The starting design was a nanobody against the phycocyanobilin lyase CpcT homolog from Nostoc sp., and it had no well-defined way of sitting on its target. Every structure and outcome described here was predicted by computer, and none has been tested in the lab.

Target sequence: MSFSPQLVNLGNYLAGEFDNREQALGEPIWFVHLRLWQRPVDLFSDDSITLFAEQANIVNLDRPYRQRILRLMPAPDSETGLYVQYYMPKNPSALIGAGRHPDLLKTLTPQQLELLPGCVLSVSQQTVAPNSYQFTASPLPNTCCTFSYLENTVQVSLGFAVTETELHTYDKGIDQETGKATWGAIVGPYRYTKREQY

Starting nanobody: EVQLLESGGGEVQPGGSLRLSCAASGFIFSIAIMSWYRQAPGKQREWVSTIFRGGSTFYAESVKGRFTISRDNAKNTLYLQMSSLRAEDTAVYYCAKALHADEPFDEEYNSWGQGTLVTVKP

Residues are numbered sequentially along each chain, not by an antibody scheme. Each step mutated the running best nanobody and was compared with it.

## Step 1: F52T/F105K

F52T/F105K had a negative predicted effect. It traded aromatic rings in CDR2 and CDR3 for a small polar side chain and a charged one. Losing hydrophobic surface may have hurt, but neither version had a reliable pose to confirm that.

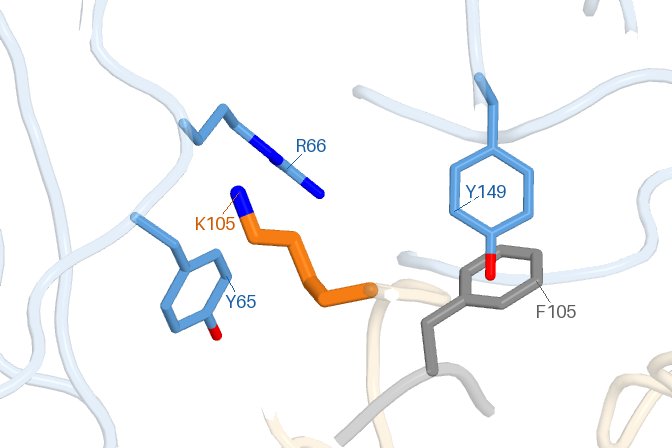
F105K with target Y65, R66 and Y149; close-ups show the old side chain in gray, the new one in orange and target residues in blue. Only one of the repeated predictions is pictured each time, with dashes for its possible hydrogen bonds; only those that persist from model to model count as bonds in the text.

## Step 2: I31R/D102H

With I31R/D102H, computed binding went down. CDR1 gained a positive charge in place of a hydrophobic side chain, while CDR3 lost a negative one. The binder's placement remained uncertain, and neither mutation could be singled out.

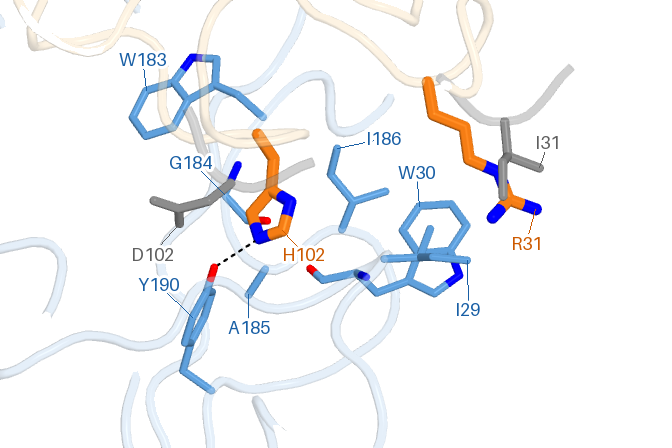
I31R and D102H with target residues including I29, W30, W183 and Y190.

## Step 3: A101L

The predicted effect of A101L was probably negative. Leucine needs more room than alanine and may have crowded CDR3, though there were no trustworthy contacts to check this against.

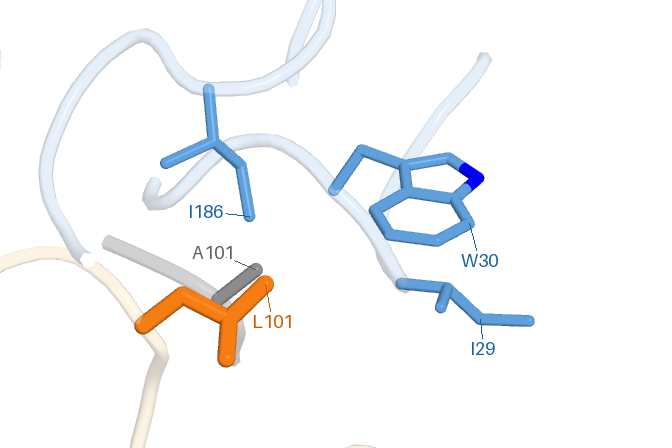
A101L with target I29, W30 and I186.

## Step 4: H100N

H100N was expected to reduce affinity. Asparagine can mimic some of histidine's hydrogen bonds but lacks its ring, so the ring may have mattered at this CDR3 position. The pose was still unresolved.

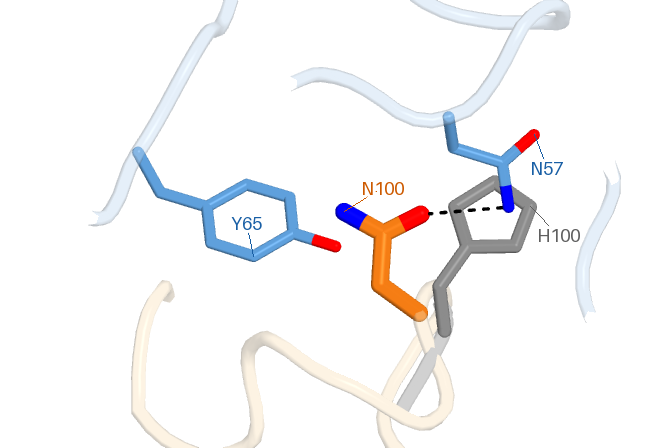
H100N with target N57 and Y65, the old binder laid onto the new pose.

## Step 5: S56K

S56K left computed binding about the same. A long, positive side chain in place of this CDR2 serine did not settle the nanobody onto the target, and it was not kept.

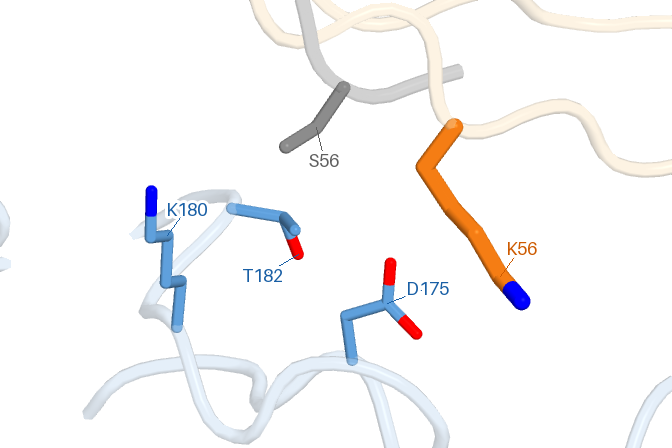
S56K with target D175, K180 and T182.

## Step 6: F52W/H100A

For F52W/H100A, the predicted effect was negative. The pair enlarged an aromatic side chain in CDR2 and removed one from CDR3. Without a dependable structure, the cause stayed open.

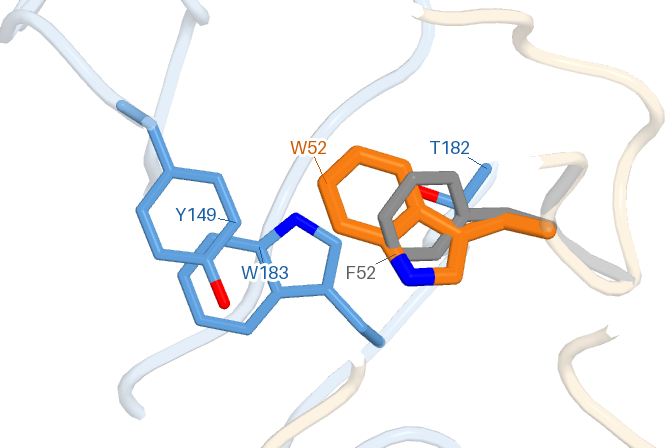
F52W with target Y149, T182 and W183, the old binder superimposed on the new pose.

## Step 7: H100G

H100G sent computed binding down. Glycine removes the side chain and loosens the backbone, and either could have harmed CDR3, though the pose was too uncertain to tell. The starting design remained the running best.

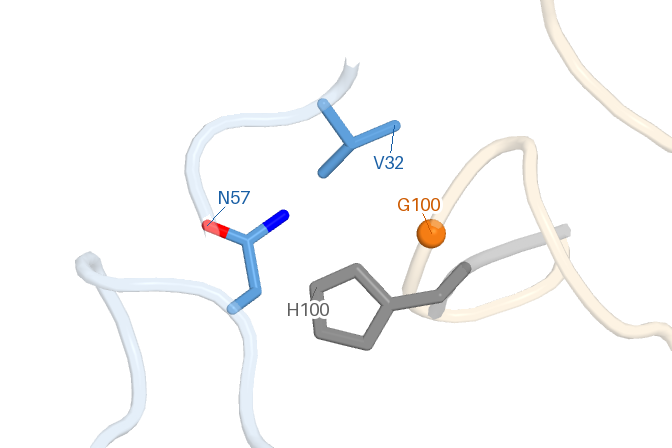
H100G with target V32 and N57, the old binder overlaid on the new pose.

## Step 8: R53L/E103F

R53L/E103F had a large positive predicted effect and became the running best. With two charged side chains turned hydrophobic, the nanobody now took up a definite position. In CDR2, L53 rested against target W30 and I186. In CDR3, F103 lay against target Y65, R66 and W183.

These target loops offer aromatic rings and aliphatic carbon, including the stem of an arginine, which leucine and phenylalanine can cover without the cost of burying a charge. That plausibly explained the gain, but the credit belonged to the pair.

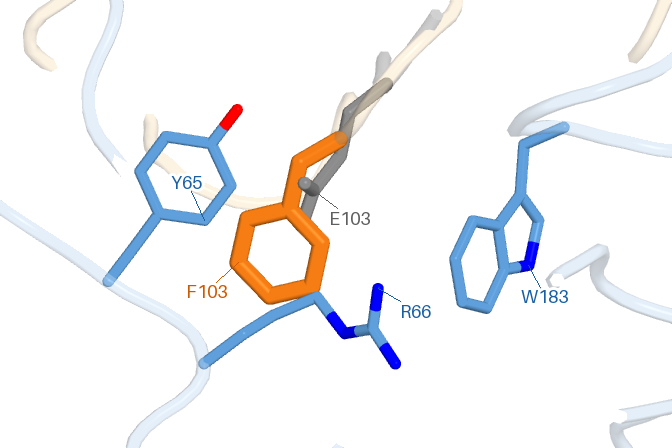
E103F with target Y65, R66 and W183.

## Step 9: E108D

With E108D, computed binding went up sharply, and the mutation was carried forward. The CDR3 glutamate had leaned on target R63 and formed a salt bridge with it. Aspartate, one carbon shorter, kept only the salt bridge.

Elsewhere, binder F58 picked up target N152, and binder H100 moved from target V32 to N57 and Y65. The local contacts did not explain so large a change. Perhaps holding the same charge pair on a shorter tether seated the loop better.

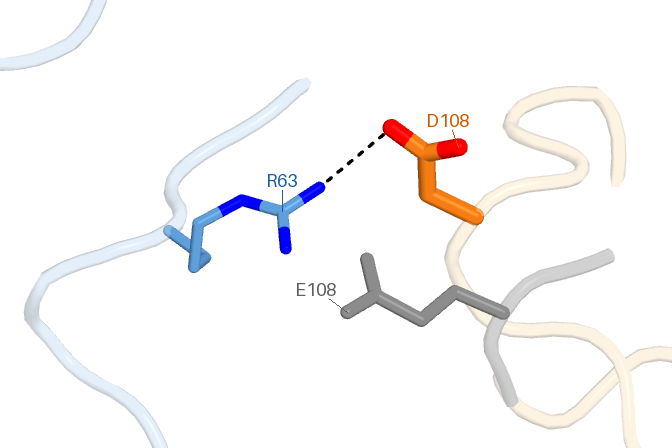
E108D with target R63.

## Step 10: F58L/D102N

F58L/D102N was expected to enhance affinity, and both mutations joined the running best. In CDR2, F58 had pressed against target N152, whereas L58 only grazed target V154. In CDR3, N102 retained the aspartate's hydrogen bonds to target Q55 and Y65 and its packing against V32 and Y190. It stopped packing against target L34 and Y65 but added a hydrogen bond between its backbone and that of target G184.

Binder L53, H100 and F105 gained contact with target W30, V32 and L150, respectively, while H100 left target N57 and F105 lost a backbone hydrogen bond to target Y149. A neutral amide may have suited the partly hydrophobic surroundings of position 102 better than a charge, although D102N was never tested alone.

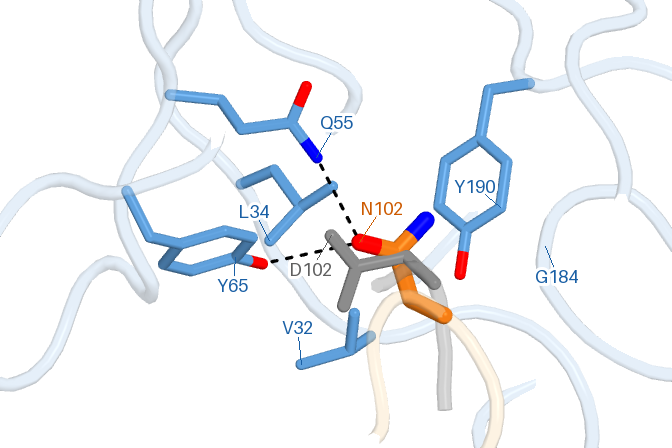
D102N with target V32, L34, Q55, Y65, G184 and Y190.

## Step 11: F103Q/P104Y

The predicted effect of F103Q/P104Y was strongly negative. Binder F103 had touched target Y65, R66, Y149 and W183. Of these, glutamine kept only Y65, hydrogen bonding to it and shifting toward target V32 and N57.

Binder Y104 preserved the proline's contact with target W183 and added Y149, but binder I33 came away from W183. The likely costs were the loss of a hydrophobic anchor, of proline's backbone restraint, or of both.

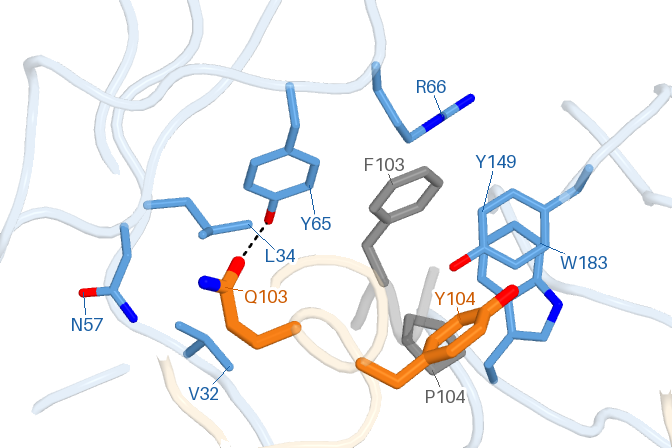
F103Q and P104Y with target residues including Y65, R66, Y149 and W183.

## Step 12: F52L/F103M

F52L/F103M made no appreciable difference to computed binding, so the running best stood. Binder L52 met target T182 and W183 just as phenylalanine had, while M103 held on to target Y65 alone.

Binder L53 left target W30 but gained packing and a backbone hydrogen bond with target T182. Such rearrangements, with both mutated positions still hydrophobic, may have offset the lost contacts.

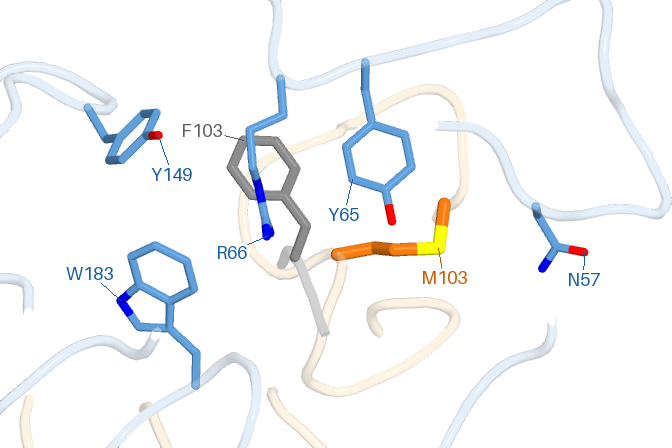
F103M with target N57, Y65, R66, Y149 and W183.

## Step 13: F103D/D108E

F103D/D108E was expected to reduce affinity greatly. Binder D103 formed a salt bridge with target R66 but no longer reached Y149 or W183. Binder E108 still paired with target R63, and N102 lost its hydrogen bond to target Q55.

The new charge pair apparently could not make up for the losses. Because D108E undid the large predicted gain of step 9, F103D could not take all the blame.

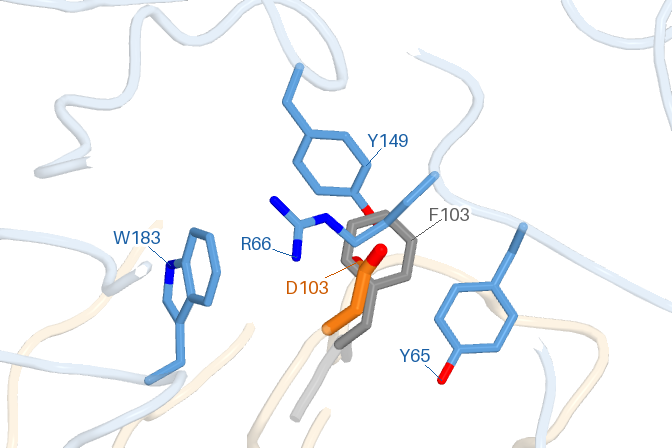
F103D with target Y65, R66, Y149 and W183.

## Step 14: H100G

H100G, now made in a binder with a defined pose, drove computed binding far down. Histidine had sat against target V32, whereas glycine merely brushed I29 and V32. Nearby, binder N102 lost its hydrogen bonds to target Q55 and Y65, suggesting that the histidine also helped keep this stretch of CDR3 in place. That would fit the earlier losses whenever H100 was replaced.

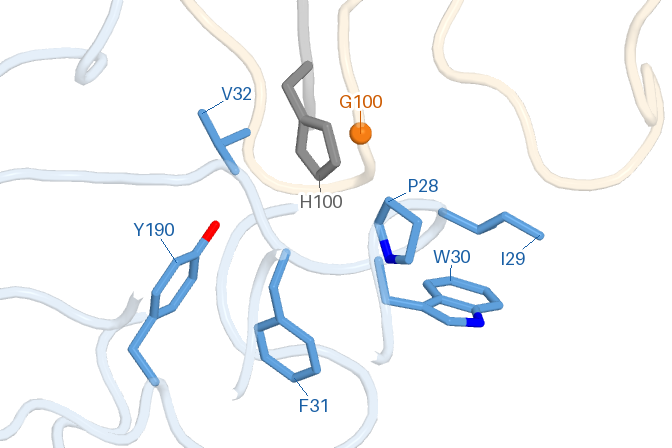
H100G with target residues including I29, W30, V32 and Y190.

## Step 15: F52M

For F52M, the predicted effect was negative. Methionine reached the same target residues, T182 and W183, so its own contacts offered no explanation. Binder L53 shifted from target W30 to T182, and binder N102 lost its backbone bond with target G184.

Since leucine had been tolerated here alongside F103M, a ring did not seem essential. The more flexible methionine may simply have packed less firmly.

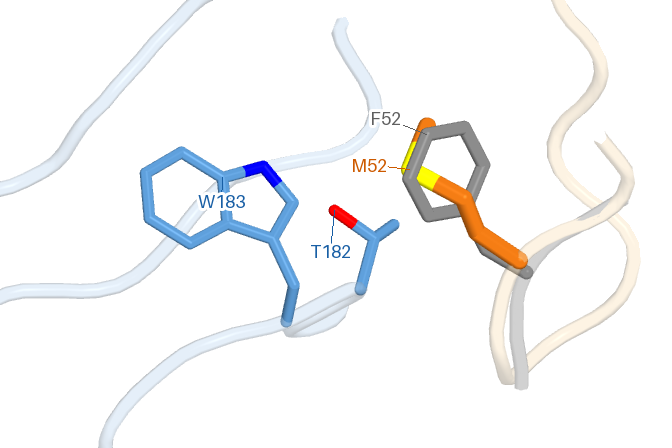
F52M with target T182 and W183.

## Step 16: F103E/D108E

With F103E/D108E, computed binding went down steeply. Both positions had returned to their starting glutamates. Binder E103 touched and hydrogen bonded to target Y65 but gave up R66, Y149 and W183, while E108 kept the salt bridge to target R63. As in step 13, an acid looked like a poor match for the aromatic patch, though its share could not be separated from that of D108E.

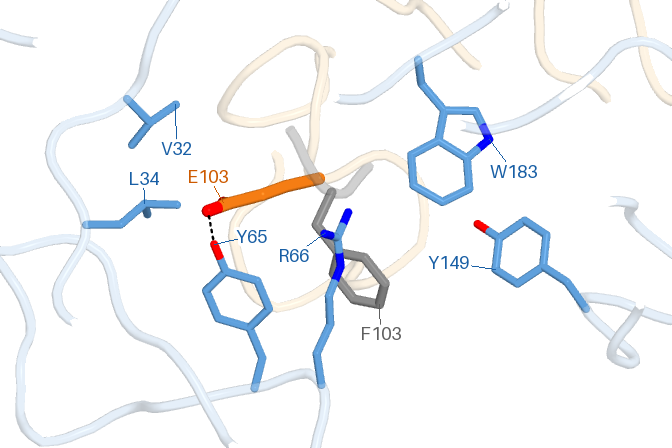
F103E with target residues including Y65, R66, Y149 and W183.

## Step 17: P104I

P104I was expected to reduce affinity by a wide margin. Isoleucine still contacted target W183, but the loop around it rearranged. Binder A101 lost its backbone hydrogen bond with target G184 and leaned on W183, while binder H100 reached target P28 and I29. Proline's value therefore probably lay in shaping CDR3, which hydrophobicity alone could not replace.

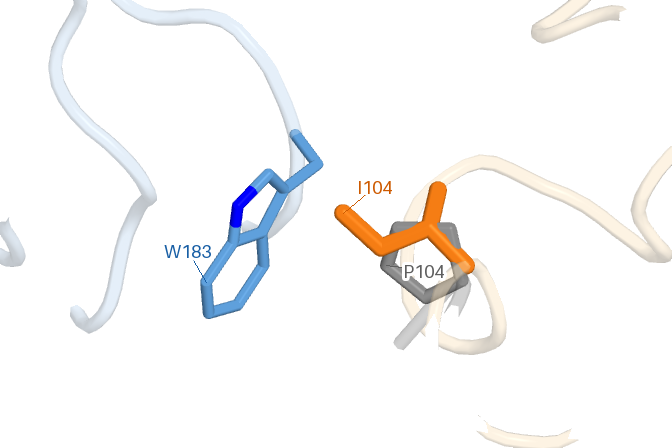
P104I with target W183.

## What the predictions favor

The design from step 10 ranked highest overall. It carried R53L/F58L/D102N/E103F/E108D, with a confidently modelled interface and computed binding far above that of the start.

Final nanobody: EVQLLESGGGEVQPGGSLRLSCAASGFIFSIAIMSWYRQAPGKQREWVSTIFLGGSTLYAESVKGRFTISRDNAKNTLYLQMSSLRAEDTAVYYCAKALHANFPFDEDYNSWGQGTLVTVKP

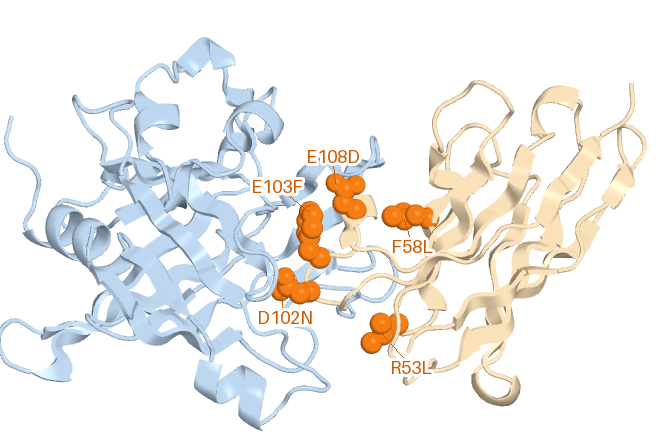
The final complex, with the target in pale blue, the binder in pale orange and side chains that differ from the start as orange spheres.

The predictions favor hydrophobic cover for the target's aromatic residues, especially W183, which was surrounded by binder I33, F52, F103, P104 and F105. Leucine at binder position 53, against target W30 and I186, and phenylalanine at 103 were favored as a pair. Phenylalanine also suited position 52, with leucine there and methionine at 103 tolerated together.

They also favor a CDR3 shaped to make its polar contacts: histidine at 100, probably a small alanine at 101, and proline at 104. Asparagine at 102, favored together with leucine at 58, hydrogen bonded to target Q55, Y65 and G184. Binder D106 and D108 paired with target R63, and at 108 the shorter acid was much preferred.

The changes to avoid, by these predictions, are replacing H100 or P104, lengthening D108 to glutamate and putting methionine at 52. Charged or polar side chains at 103 also look unfavorable, even with a salt bridge on offer, although they were only compared alongside other mutations.